The target is a DinB family protein from Gemmatimonadota.

Target sequence: MRASFVVTGLLVAAASMPVHAQGRRGAAGASDHAVSTARLPWQQISGYIAQAAEDMPAEKYSYKPTPEVRSFGQLVAHVAGSQYMFCAAALGEKERAEDDVEKSKTAKDDIVAAMKASNEYCARAYRLSDAATRAPLTMFGTKATRLFALVVNATHDGEHYGNIVTYLRMNGMVPPSSRGQ

Starting minibinder: SDEEERKRFIKDNFDLAEAYVDKSLKKAQDPSLSLDERKEIAFDVLYFMYSLISSLRDTNPEFYKFFF

Every structure and every effect on binding described here is a computed prediction, not a measurement.

## Step 1: S34Y and Y50H

Binder S34 lies in a loop with no lasting target contact, while Y50 in helix 2 rests against target E159. True or false: S34Y with Y50H would boost predicted affinity?

Result: False; predicted affinity drops sharply. The variant finds no reliable placement on the target, so there are no contacts to explain the loss. The starting design remains the incumbent, the best so far.

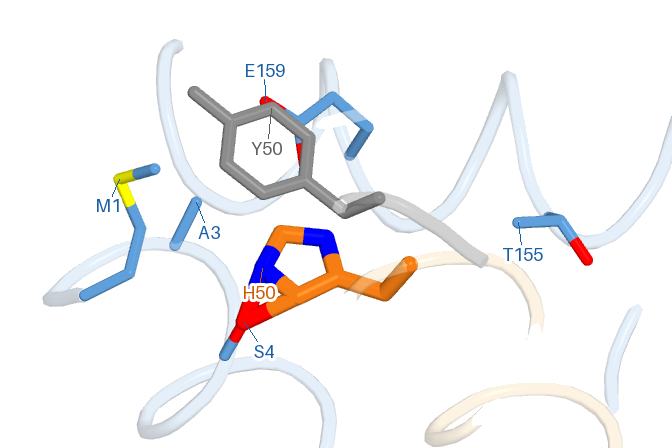
Y50H near target T155 and E159, with the old side chain gray, the new one orange and target residues blue. Here and below, any dashes link polar atoms that lie close in one sampled model; the description keeps to bonds found in a majority of the models.

## Step 2: E18Q and Y50S

Binder E18 in helix 1 lies against target A144 and F148 and hydrogen-bonds to T145; Y50 touches target E159. Are E18Q and Y50S bad news for binding?

Result: No, good news: predicted binding rises greatly, and both mutations enter the incumbent. The binder shifts position. Q18 keeps the packing and bonds to the backbone of target K143 and T145, while S50 bonds to E159. Unlike glutamate, an amide can donate hydrogen bonds to backbone carbonyls, and a small hydroxyl suits a carboxylate. Either may contribute.

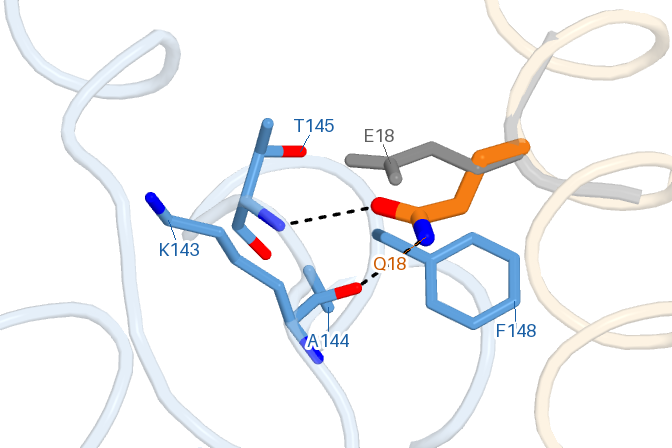
E18Q beside target K143, A144, T145 and F148.

## Step 3: L25I and S50F

Binder L25 in helix 1 touches target A34, T37 and L147, and S50 bonds to target E159. Is there any binding penalty from L25I with S50F?

Result: Yes, a large predicted penalty. The binder moves, I25 loses T37, and F50 lies against target T155 and E159 without a hydrogen bond. Binder Q18, I53 and K65 also lose contacts. Replacing the carboxylate's polar partner with a bulky ring is a plausible cause.

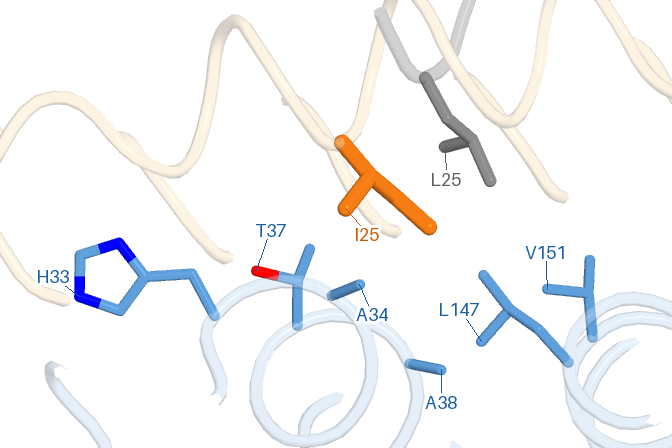
L25I among target A34, T37 and L147.

## Step 4: F14W and L25F

Binder F14 in helix 1 nestles against target M139, F140, T142 and F148, while L25 meets target A34, T37 and L147. Does binding rise after F14W and L25F?

Result: No, predicted binding stays about flat, and the incumbent stands. W14 keeps the same neighbors, and F25 trades T37 for target A38 and V151. Binder Q18 and K65 each lose a backbone hydrogen bond. Both sites seem to tolerate larger nonpolar groups, though opposing effects could cancel.

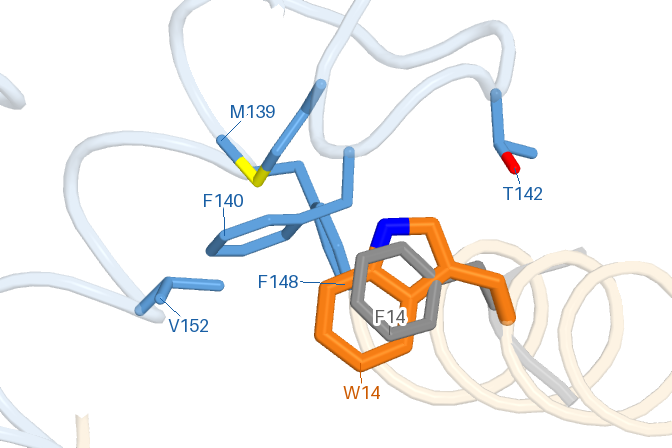
F14W against target M139, F140, T142 and F148.

## Step 5: F14D and Q29H

Binder F14 covers the patch around target F140 and F148, and Q29 in helix 1 hydrogen-bonds to target D130. Is F14D with Q29H deleterious to binding?

Result: Yes, severely so in the prediction, which yields no dependable binding arrangement. Putting a charge on a greasy patch is probably costly, but Q29H may share the blame.

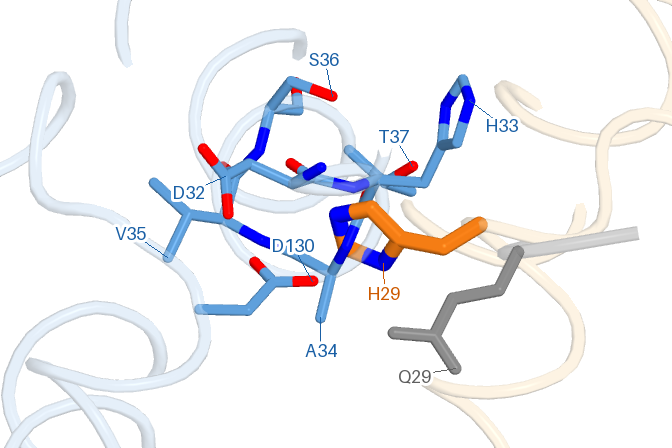
Q29H near target H33 and D130, with the variant overlaid on the earlier design's pose.

## Step 6: M49W and S50A

In helix 2, binder M49 contacts target F148 and T155, and S50 bonds to target E159. Does a variant with M49W and S50A lose or gain affinity relative to the incumbent?

Result: It loses a great deal of predicted affinity, and its position on the target becomes uncertain. Tryptophan may fit poorly where flexible methionine sat, and alanine has no hydroxyl to offer E159.

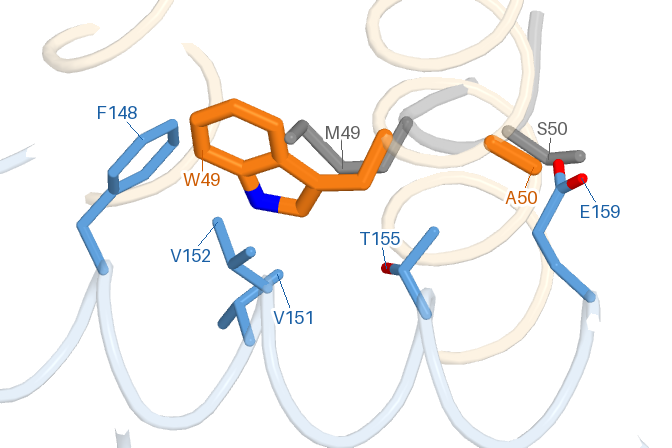
M49W and S50A near target F148, T155 and E159, with the variant overlaid on the earlier design's pose.

## Step 7: K39A and F63L

Binder K39 in helix 2 only grazes target L40, and F63 in helix 3 leans on target F140. True or false: K39A with F63L would raise affinity?

Result: False; predicted affinity goes down. Both new residues keep their predecessors' partners. Elsewhere, binder F66 gains packing with target H78, while F14, Q18 and I53 each lose a contact. These scattered changes single out neither mutation.

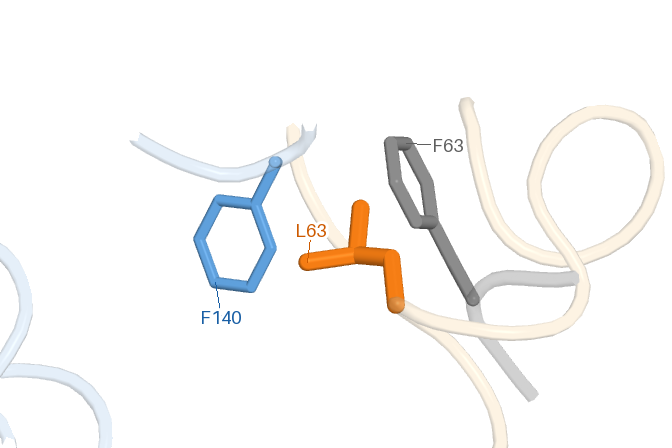
F63L beside target F140, with the old binder overlaid on the new pose.

## Step 8: F63I and F66L

Binder F63 touches target F140. Also in helix 3, F66 sits against target M85, E98 and F140, its backbone bonding to H78 and H156. Do F63I and F66L spell trouble for binding?

Result: No, predicted binding improves, and both join the incumbent. The packing partners stay, and the L66 backbone adds a bond to target H160. Binder E62 and F67 gain contacts, while I53, K65 and F68 lose some. Smaller side chains may let this helix settle closer to the histidines.

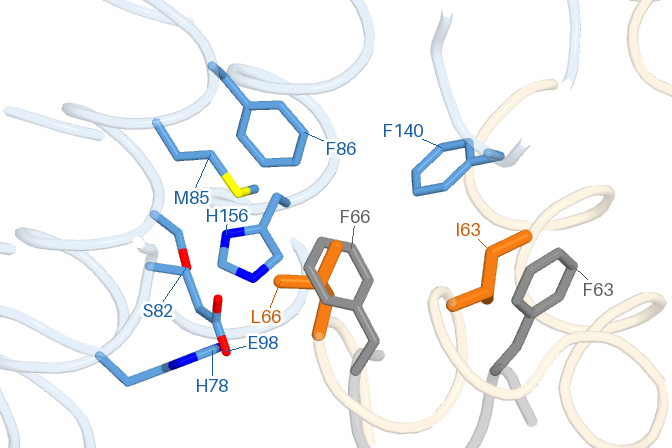
F63I and F66L near target H78, M85, E98, F140 and H156, with the old binder overlaid on the new pose.

## Step 9: R38Y and M49L

Binder R38 in helix 2 lies along target H33 and hydrogen-bonds to S36 and T37; M49 meets target F148 and T155. Do R38Y and M49L carry a binding penalty?

Result: Yes, a heavy predicted one, with no trustworthy docked arrangement. Tyrosine lacks arginine's flexible reach and multiple donors, and leucine branches where methionine does not. Either change could matter.

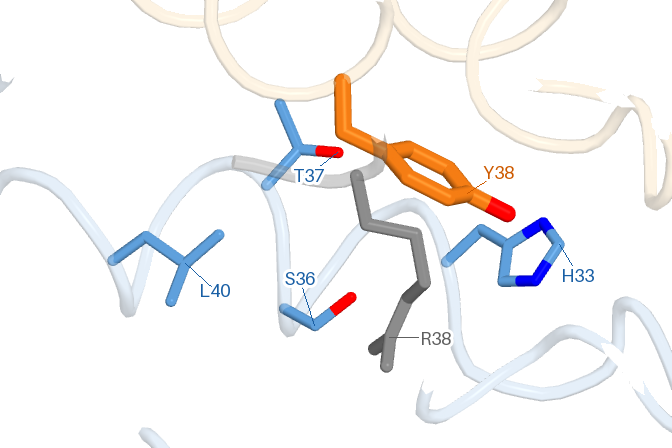
R38Y near target H33, S36, T37 and L40.

## Step 10: S32E and R38Y

Binder S32 is a loop residue with no consistent target partner, while R38 engages target H33, S36 and T37. Will binding rise after S32E and R38Y?

Result: No, predicted binding falls steeply. E32 remains unengaged. Y38 bonds to the backbone of the same three target residues, but the binder shifts, and Q29, L35 and S50 lose contacts. New interactions from binder R57 and Y64 to target E159 apparently do not compensate. R38Y, common to two losing variants, is the likelier cause.

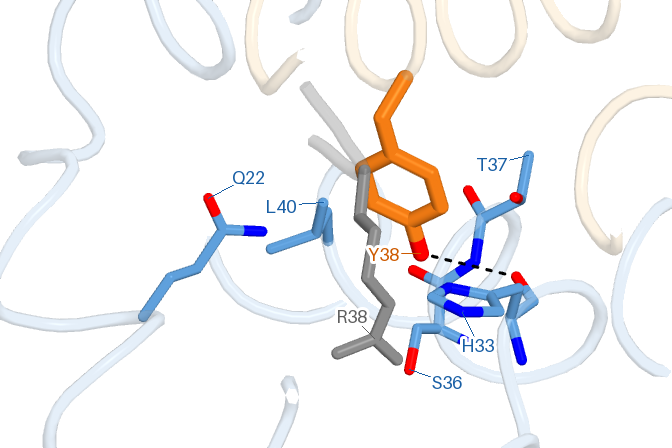
R38Y beside target H33, S36 and T37.

## Step 11: Q18K and L66W

Binder Q18 bonds to the target K143 backbone and touches A144 and F148. Binder L66 meets target M85, E98 and F140, with backbone bonds to H78, H156 and H160. Are Q18K and L66W harmful to binding?

Result: Yes, they are predicted to be very harmful. The old contacts persist, K18 adds packing with target K143, and W66 reaches F86, while binder A17 loses target F148. Lysine beside lysine may repel, or tryptophan may crowd its site; the contacts alone do not explain the drop.

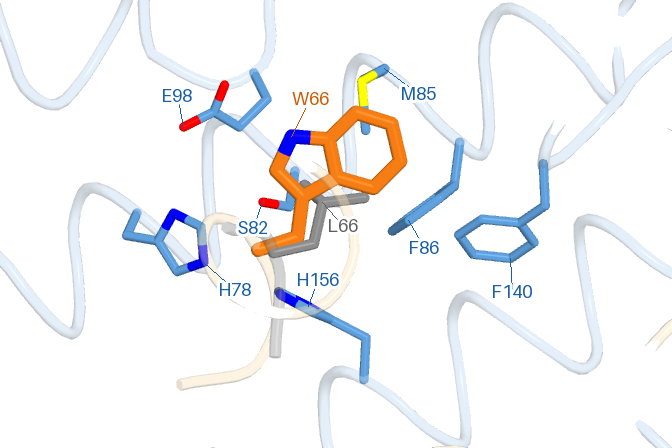
L66W among target H78, M85, F86, E98, F140 and H156.

## Step 12: R38K and L66F

Binder R38 bonds to target S36 and T37 and touches H33, while L66 sits by target M85, E98 and F140. Would R38K with L66F lose or gain affinity?

Result: Predicted affinity falls far below the incumbent's. K38 merely brushes target T37 and L40, without the hydrogen bonds, whereas F66 keeps leucine's partners. Positive charge alone seems insufficient at position 38, though the restored ring at 66 may also cost something.

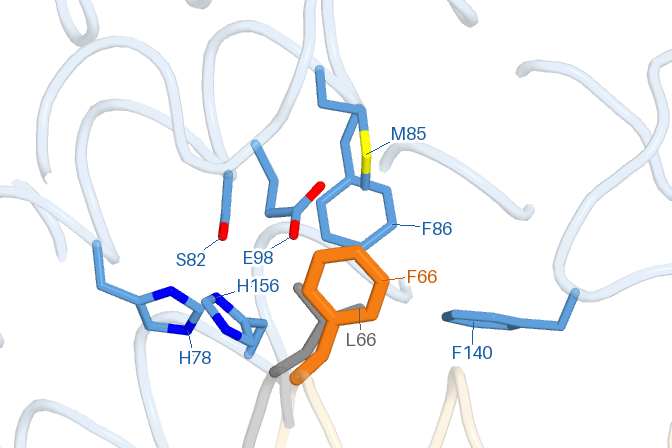
L66F among target H78, M85, E98, F140 and H156.

## Step 13: F14S and D36M

Binder F14 rests on target F140, T142 and F148, and D36 in helix 2 has no regular target contact. True or false: F14S with D36M would strengthen binding?

Result: False; predicted binding weakens greatly, and no convincing complex emerges. As with F14D, a small polar residue probably leaves the nonpolar patch uncovered, although D36M is not tested alone.

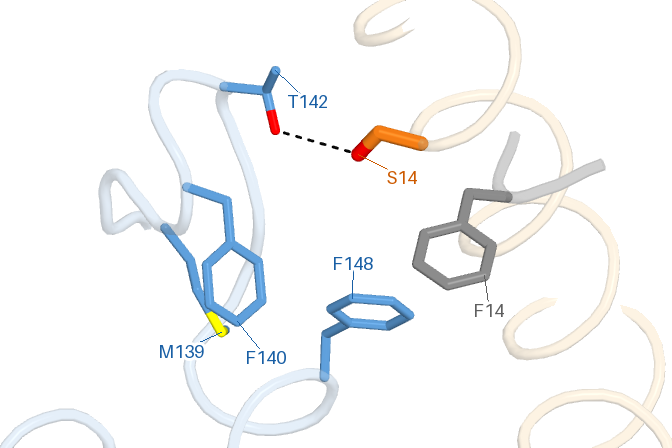
F14S near target M139, F140, T142 and F148.

## Step 14: F14M and V45I

Binder F14 contacts target F140, T142 and F148, while V45 in helix 2 just skims target V151. Are F14M and V45I bad news for binding?

Result: No, predicted binding rises, and the incumbent takes both. M14 keeps those partners and adds target M139; I45 still only skims V151. Flexible methionine may mold to the patch better, while isoleucine could help packing within the binder.

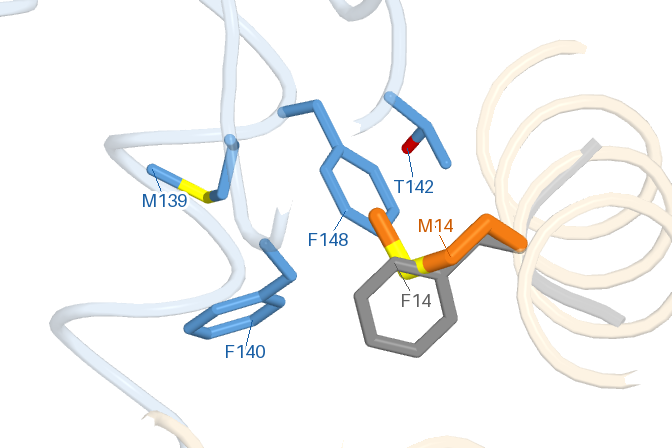
F14M against target M139, F140, T142 and F148.

## Step 15: S32E and D36E

Neither binder S32 nor D36 holds a lasting contact with the target. Is there a binding penalty from S32E with D36E?

Result: None is predicted, and no bonus either, so the incumbent stays. Neither glutamate engages the target, though binder K65 gains a contact with target E98. This tolerance of S32E further implicates R38Y in step 10.

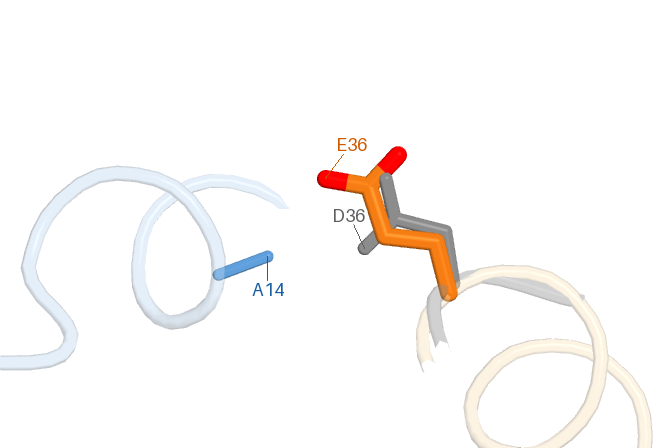
D36E with target A14, the old binder overlaid on the new pose.

## What the target favors

The best design is the one from step 14, carrying F14M, E18Q, V45I, Y50S, F63I and F66L. It is predicted to bind far better than the start, and its interface is modelled with confidence.

Final sequence: SDEEERKRFIKDNMDLAQAYVDKSLKKAQDPSLSLDERKEIAFDILYFMSSLISSLRDTNPEIYKLFF

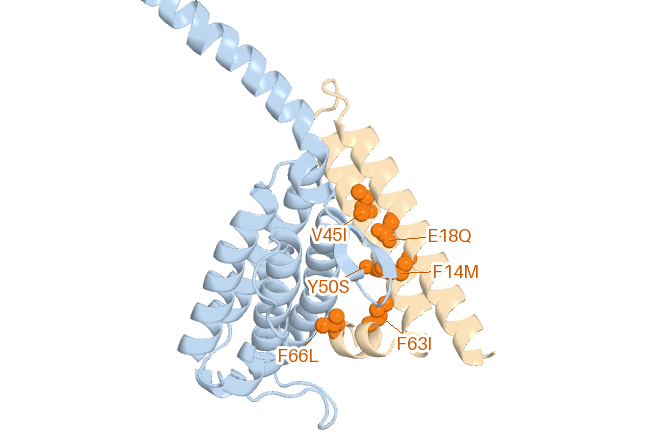
The whole final complex, with the target pale blue, the binder pale orange and the side chains that differ from the start as orange spheres.

The predictions favor nonpolar cover around target F140 and F148: methionine or an aromatic residue at binder 14, supported by A17, V21 and M49. Binder L25, A42, F43 and L46 extend that cover toward target T37, P41 and L147. In helix 3, the favored pair is isoleucine at 63 and leucine at 66, whose backbone meets target H78, H156 and H160.

The favored polar anchors are glutamine at binder 18 for the target K143 backbone, arginine at 38 for target S36 and T37, and serine at 50 for target E159.

The predictions argue against small polar residues at binder 14, replacing R38, M49 or S50, and large rings at 66. Because mutations came in pairs, each single-position preference is an inference.